Target, ribonuclease P protein component 2 from a Candidatus Woesearchaeota archaeon: MKLLPSLKEKKRYITFEVLADEKISQNEAYNAVELNSKRYLGSLGMAKAGFLPMNIWKNNRGIIKVSNKEIDNMKASLPLIKNINNKNVIVRSLTVSGLLNKAKSYI

Starting nanobody: EVQLVESGGGLVQPGGSLRLSCVGSGRDVNFLARGWYRQAPGQEPEFLARIRLFTPAKYADSVKGRFTISRDLAKSTVYLQMDYLKPEDTAVYYCNAKDYITDEDAWGQGTQVTVSS

Computed backbone of the complex, before any changes:
């Protein structure tokens, strides 16, 4: 039986925000989100979520792409990030979008 | 849009105390840097105090030890407690909210503080 996983699974874009007293670099933020997501979901969970950093970064905001089925887990994981490169932060989702251009409008 | 409303200004005798309040409204105002400035006629605006999300309060040397900034997150309100007031503290006092990520500011309308016999 031939399986077409992309046809069975909708992807969503999560626009996330890093609240901090200062700007956080793109590399620092995406590394922290990826590491945190891997710790929360595990390697298998990351693969099932199809976790993809979109590498779009402005005003301490970025975008990740994940499976529709993993949105709630991903959103719940973001606040577990308390520190990025010795800087105190609060990380949270701003919105979830079906289209990348819509997600970008929140940056 | 962040909006700030100041209160608590007035006339006070030298050596007295006064507490200014700055009520904030708008999305996420509690996550912004909040501060106080003052301006006397014919003078440049002067930074007084600032409180940030994680960073301890910062004070200008001219008021350190006499002025205290604090906040009540439940009320989205920032205070400036001013003790041992002097005539040279006479000015219009402004509160400020600053987003250091976007470099955008919001300002209150100003409240007059007059220290005089």
């Amino acid at each position: 039986m031939k399986l077409l996983p992309s046809l069975k699974e909708k992807k969503r874009y999560i626009t996330f925000e890093v609240l901090a007293d200062e700007k956080i670099s793109q590399n620092e933020a995406y590394n922290a989100v990826e590491l945190n997501s891997k710790r929360y979901l595990g390697s298998l969970g990351m693969a099932k979520a199809g976790f993809l950093p979109m590498n779009i970064w402005k005003n301490n905001r970025g975008i990740i792409k994940v499976s529709n089925k993993e949105i709630d887990n991903m959103k719940a994981s973001l606040p577990l990030i308390k520190n990025i490169n010795n800087k105190n932060v609060i990380v949270r989702s701003l919105t979830v979008s079906g289209l990348l251009n819509k997600a970008k409008s929140y940056i | 849009e962040v909006q700030l409303v100041e209160s608590g200004g007035g006339l006070v005798q030298p050596g007295g105390s006064l507490r200014l309040s700055c009520v904030g409204s708008g999305r996420d105002v509690n996550f912004l840097a909040r501060g106080w400035y003052r301006q006397a006629p014919g003078q440049e605006p002067e930074f007084l105090a600032r409180i940030r999300l994680f960073t301890p309060a910062k004070y200008a040397d001219s008021v350190k030890g006499r002025f205290t900034i604090s906040r009540d997150l439940a009320k989205s309100t920032v205070y400036l407690q001013m003790d041992y007031l002097k005539p040279e503290d006479t000015a219009v006092y402004y509160c400020n909210a600053k987003d250091y990520i976007t470099d955008e500011d919001a300002w209150g309308q100003g409240t007059q503080v007059t220290v005089s016999s």

The site lay where the target strands bearing L19, R61, I90 and R92 met the loops bearing D21, N59 and N88. Residues are numbered sequentially along each chain, without an antibody numbering scheme. All structures and binding effects described here, however plausible, were computed rather than measured.

In the starting model, binder residues 52 to 55 of CDR2 hydrogen-bonded to target D21. From CDR1, F31 rested against target L19 and I90, and D28 formed a salt bridge with target R92. CDR3 made contact through I101 and T102.

## Variant 1: position 27

Changing R to I at position 27, in CDR1, gave a variant that ranked worse than the starting design, which remained the running best. Neither side chain touched the target consistently, so the contacts did not explain the decline.

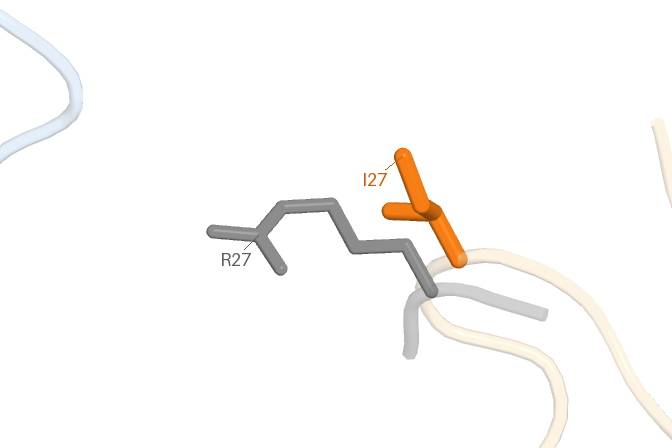
R to I at position 27, with no target residue close enough to draw; close-ups show old side chains in gray, new ones in orange and target residues in blue. Dashes in these pictures mark polar contacts in a single prediction; the text goes by what most predictions agree on, which may be fewer bonds.

## Variant 2: positions 27, 31 and 101

R to I at position 27, F to N at position 31 and I to T at position 101 together ranked better and became the running best. The binder shifted on the target. I27 now lay against target N59 and R61, hydrogen-bonding to the latter through backbone. N31 gave up the ring's contact with target I90 but kept L19, and its polar amide bonded to the backbone of A20. In CDR3, T101 lost isoleucine's contacts with target E22, K23, N59 and N60.

Binder R52 also gained a salt bridge with target D21, and L53 reached target A20, while the bridge from D28 to target R92 disappeared. No single mutation could be credited.

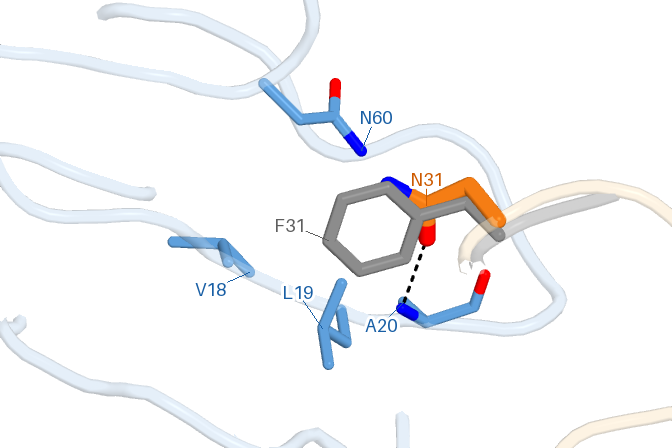
F to N at position 31 near target V18, L19, A20 and N60, with the old binder laid onto the new pose.

## Variant 3: position 54

With F to A at position 54, the design ranked far worse and was set aside. This CDR2 ring had lain against target D21, N88, V89 and I90, and without it the binder could not be placed reliably. A methyl group probably covered too little of that surface.

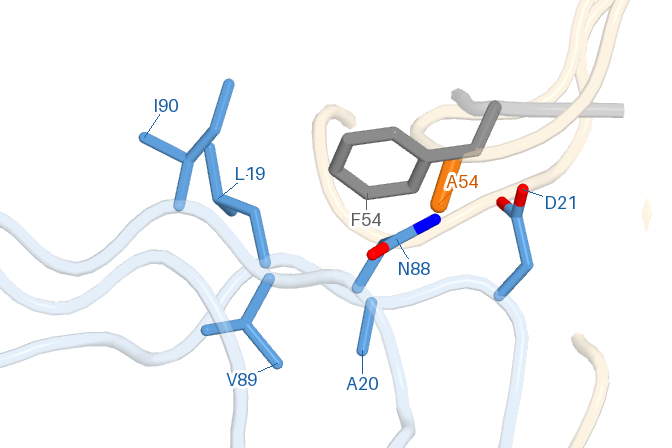
F to A at position 54 beside target D21, N88, V89 and I90.

## Variant 4: positions 30, 54 and 55

The combination of N to D at position 30, F to Q at position 54 and T to H at position 55 ranked far worse, leaving variant 2 in place. Binder N30 had only grazed target L19 and R92, whereas F54 and T55 had both engaged target D21. No dependable pose emerged to show new contacts. Loss of the ring was a plausible cause, although it was not isolated here.

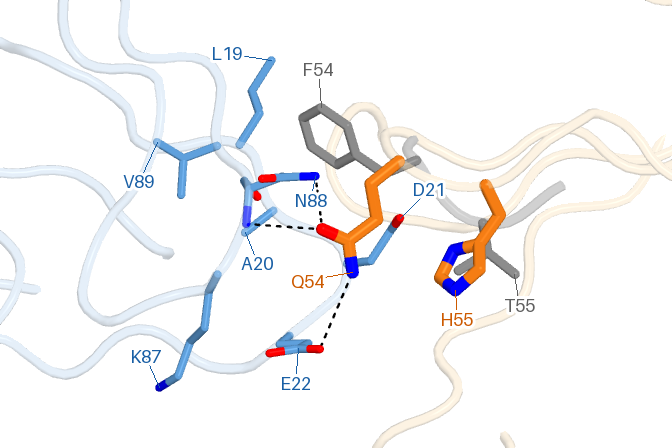
F to Q at position 54 and T to H at position 55 near target D21, N88 and V89.

## Variant 5: positions 27, 30 and 55

I to Q at position 27, N to R at position 30 and T to S at position 55 ranked worse as a set and were dropped. Q27 left target N59 and R61 for a hydrogen bond to the backbone of I107. R30 formed a salt bridge with target E17 but brought positive charge close to R61 and R92. S55 kept only the backbone bond of threonine's two hydrogen bonds to target D21. Repulsion and lost contacts may both have contributed.

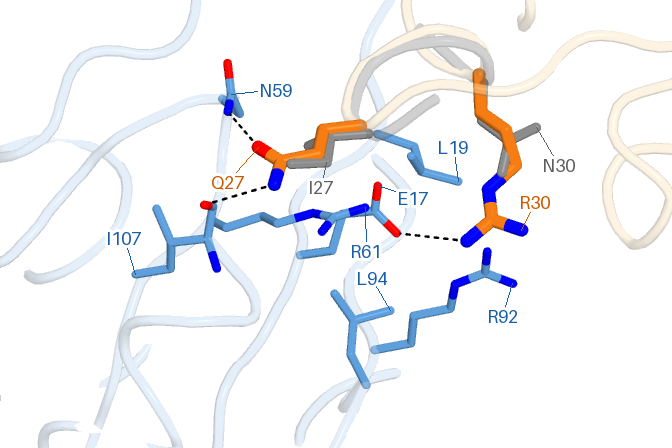
I to Q at position 27 and N to R at position 30 among target E17, N59, R61, R92 and I107.

## Variant 6: position 30

On its own, N to D at position 30 ranked better and was carried forward. Where asparagine had made glancing contact, aspartate settled against target L19 and formed a salt bridge with R92. The two side chains are similar in size, so the added negative charge, facing an arginine, was the likely source of the gain.

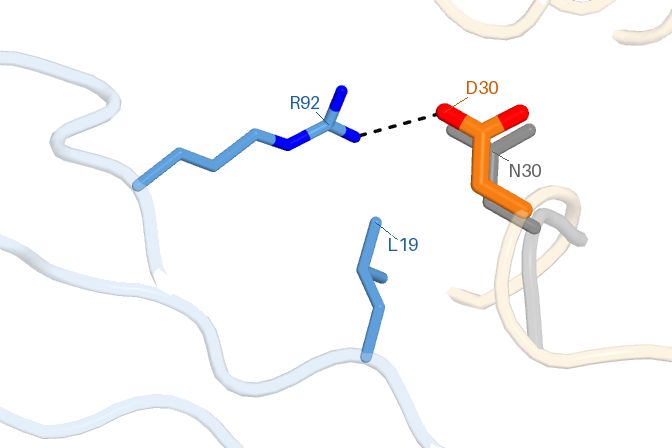
N to D at position 30 beside target L19 and R92.

## Variant 7: position 52

The ranking was about the same after R to K at position 52, and arginine was retained. Lysine still touched target D21 but made neither the salt bridge nor the hydrogen bond to its backbone. Those bonds apparently added little net benefit, as can happen when polar groups must give up water to pair.

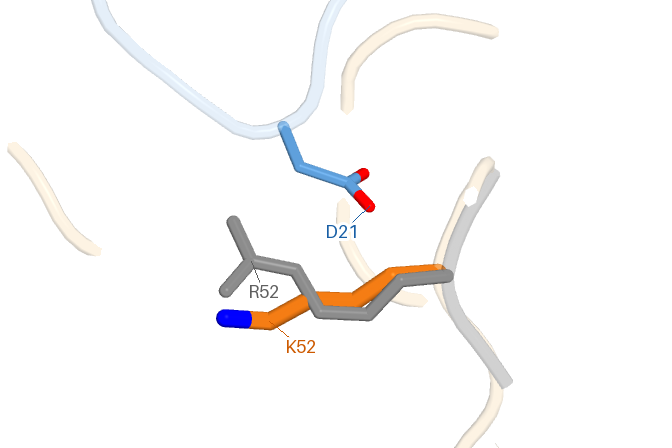
R to K at position 52 beside target D21.

## Variant 8: positions 27, 30 and 52

A variant carrying I to R at position 27, D to A at position 30 and R to K at position 52 ranked worse and was not kept. R27 reached target I107 and bonded to the backbones of S105 and I107, but sat near the like charge of R61. A30 touched target L19 without bridging to R92. Around target D21, K52 lacked arginine's bonds, T55 lost both hydrogen bonds and F54 lost its packing contact. Since lysine alone had been tolerated, the missing salt bridge at position 30 was a reasonable suspect, though unproven.

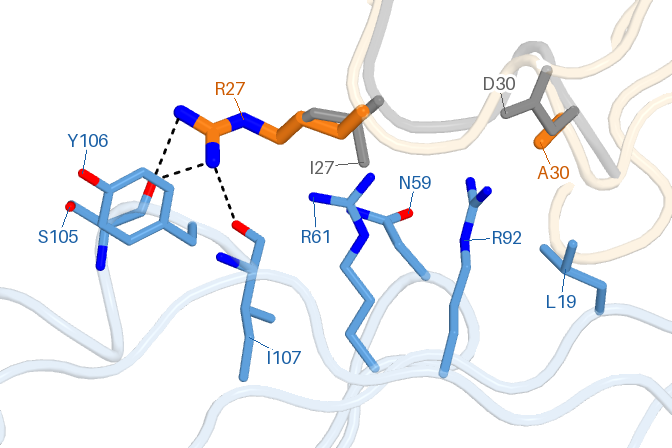
I to R at position 27 and D to A at position 30 near target L19, R61, R92, S105 and I107.

## Variant 9: position 31

N to L at position 31 ranked about level with the running best, which kept its asparagine. That amide had by now been bonding to the backbones of both target V18 and A20. Leucine could make neither bond but touched target N60 as well as L19, perhaps compensating through packing. Binder D30 also came close to the like charge of target E17.

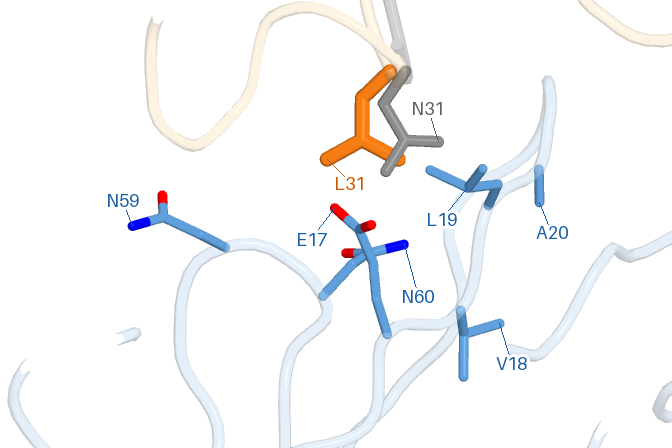
N to L at position 31 near target V18, L19, A20 and N60.

## Variant 10: positions 28, 52 and 54

Together, D to Y at position 28, R to Y at position 52 and F to L at position 54 ranked far worse and were discarded. The pose moved. Y28 hydrogen-bonded to target N59, which aspartate had only brushed, and leaned on R61. Y52 touched target D21 without arginine's polar bonds, while L54 kept its backbone bond to D21 but no longer packed against it.

Binder N31 traded its bond to target V18 for one to E17, and Y100 reached target D21. However, I27 lost its bond to target R61, and D30 its bridge to R92. The new contacts evidently did not offset the losses.

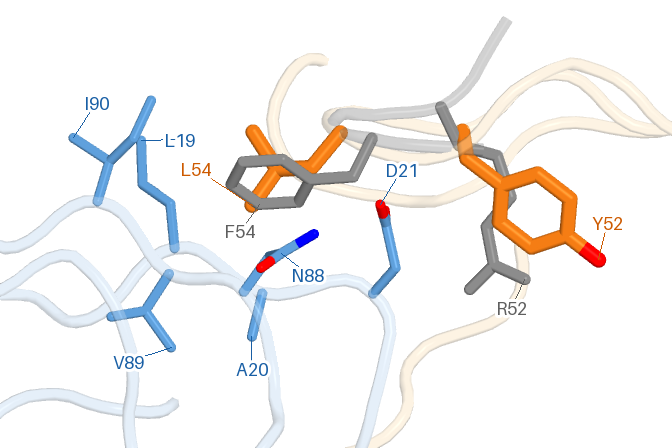
F to L at position 54 and R to Y at position 52 near target D21, N88, V89 and I90.

## Variant 11: position 27

Introduced alone, I to R at position 27 left the ranking essentially unchanged, and isoleucine stayed. Arginine gave up target N59 and the backbone bond to R61, but lay along R61, Y106 and I107 and bonded to the backbones of S105 and I107. These contacts may have balanced the repulsion from target R61. With both of its companion mutations tolerated singly, alanine at position 30 became a stronger suspect in variant 8.

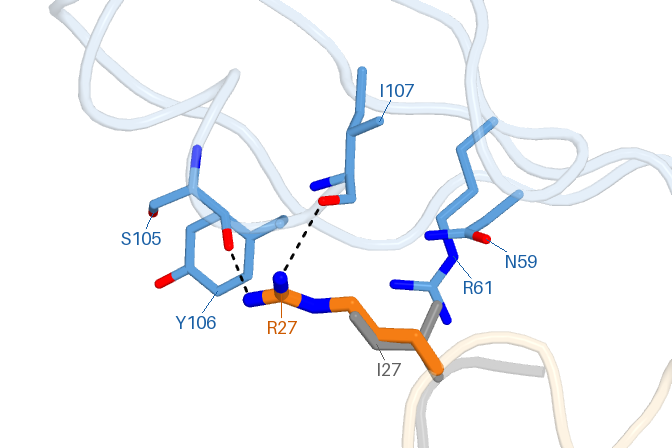
I to R at position 27 near target N59, R61, S105, Y106 and I107.

## Variant 12: position 31

The design ranked worse with N to V at position 31, so variant 6 remained the running best. Valine kept contact with target L19 but lost the bonds to V18 and A20. Leucine had lost them too, without penalty, which suggested that the shorter valine lacked the reach to compensate at target N60.

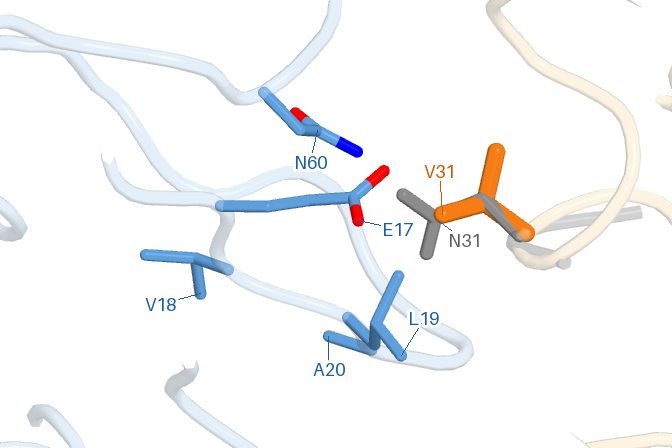
V replacing N at position 31 near target V18, L19, A20 and N60.

## Variant 13: position 28

D to S at position 28 ranked better, giving a new running best. Aspartate had just skimmed target N59, and serine made similarly faint contact with N59 and R61. So small a difference did not account for the improvement.

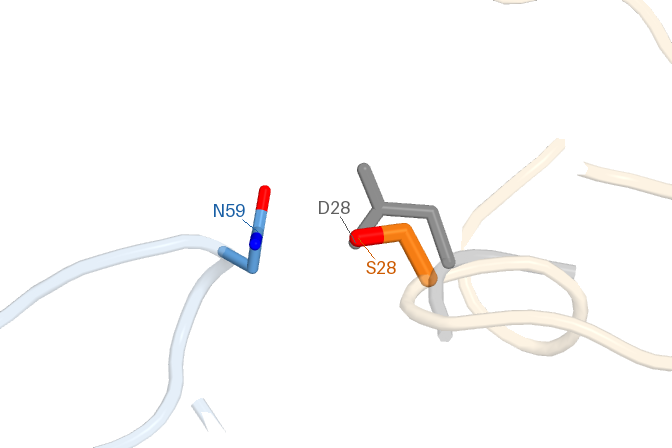
D to S at position 28 beside target N59.

## Variant 14: position 105

D to E at position 105, in CDR3, ranked about the same and was not adopted. Neither acid made lasting contact with the target, so the extra methylene presumably had nothing to engage.

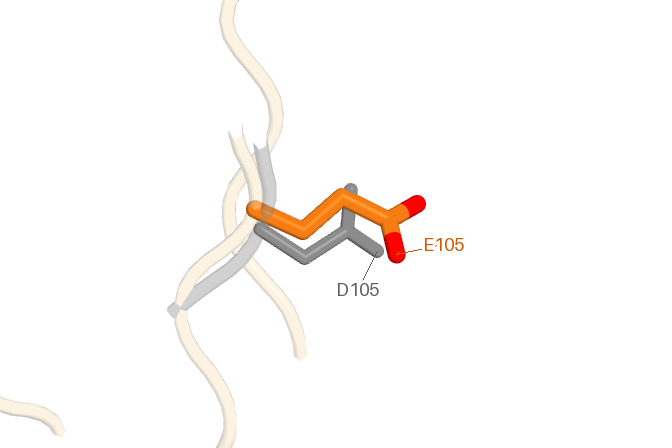
D to E at position 105, with no target residue close enough to draw.

## Variant 15: position 103

No real change in rank followed D to G at position 103, and aspartate was kept. This CDR3 position had no persistent target contact before or after, consistent with its tolerance of losing both charge and side chain.

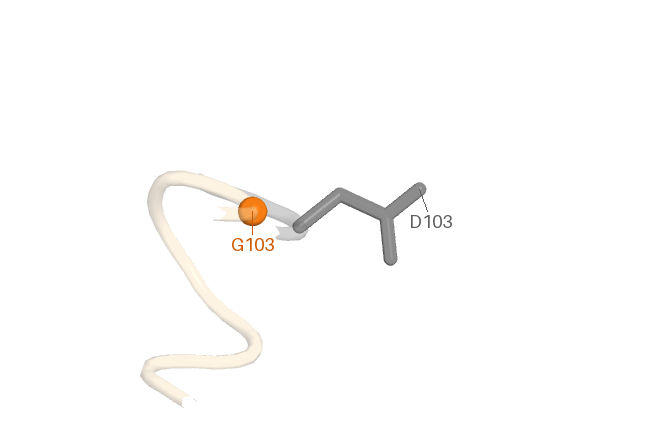
D to G at position 103, with no target residue close enough to draw.

## Variant 16: positions 27, 53 and 54

Combining I to T at position 27, L to V at position 53 and F to A at position 54 produced a variant that ranked far worse and was set aside. T27 kept target N59 but lost R61. V53 preserved leucine's contacts with target L19, A20 and D21 and added I90. A54 retained its backbone bond to target D21 but packed only against N88, and binder N31 lost its bond to target V18. As in variant 3, the missing ring was the likeliest cause.

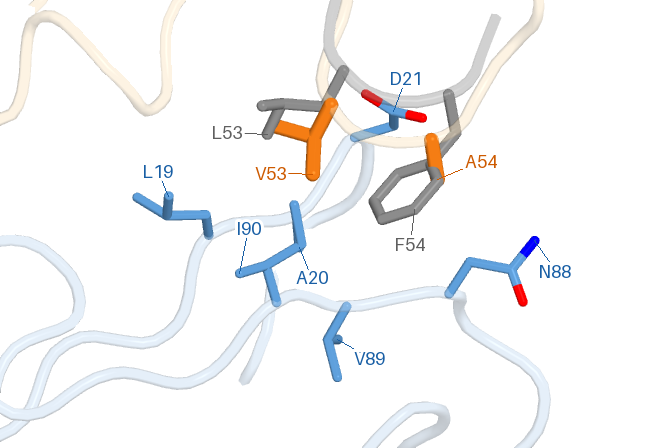
F to A at position 54 and L to V at position 53 near target L19, D21, N88, V89 and I90.

## Variant 17: position 54

F to L at position 54, with no other mutation, ranked far worse, and phenylalanine stayed. Leucine kept the backbone bond to target D21 and touched N88 and V89, but no longer lay against D21 or I90. Binder L53 picked up target I90 without rescuing the result. Hydrophobicity alone therefore seemed insufficient, and the breadth of the flat ring probably mattered.

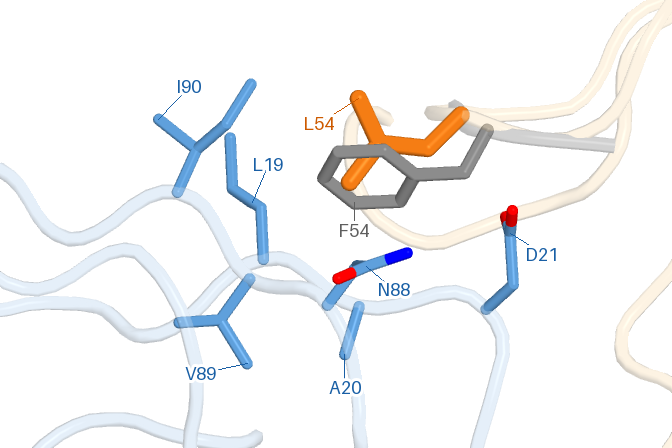
F to L at position 54 beside target D21, N88, V89 and I90.

## The resulting design

Variant 13 was the best overall and ranked far better than the start, with a moderately confident predicted interface. It carried I27, S28, D30, N31 and T101, and its unchanged framework residue L73 also touched target L19.

Final sequence: EVQLVESGGGLVQPGGSLRLSCVGSGISVDNLARGWYRQAPGQEPEFLARIRLFTPAKYADSVKGRFTISRDLAKSTVYLQMDYLKPEDTAVYYCNAKDYTTDEDAWGQGTQVTVSS

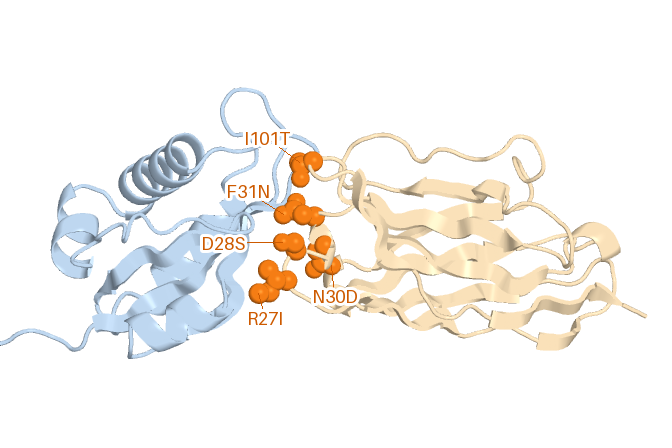
The final complex, with the target pale blue, the binder pale orange and side chains that differ from the start as orange spheres.

## What the predictions favored

The predictions favored a CDR2 hydrogen-bonded to target D21, with L53 against target L19 and A20 and, above all, phenylalanine at position 54 spanning target D21, N88, V89 and I90. Every variant lacking that ring ranked far worse, even with leucine in its place. Position 52 accepted arginine or lysine, while T55 was never tested alone.

In CDR1, they favored aspartate at position 30 facing target R92; arginine and alanine there appeared only in combinations that ranked worse. Position 31 suited an amide bonding to the target backbone or a leucine reaching target N60, with valine best avoided. Serine was preferred to aspartate at position 28 for unclear reasons, and position 27 took isoleucine or arginine in the later pose. The mutations at CDR3 positions 103 and 105, clear of the target, offered no predicted gain in binding.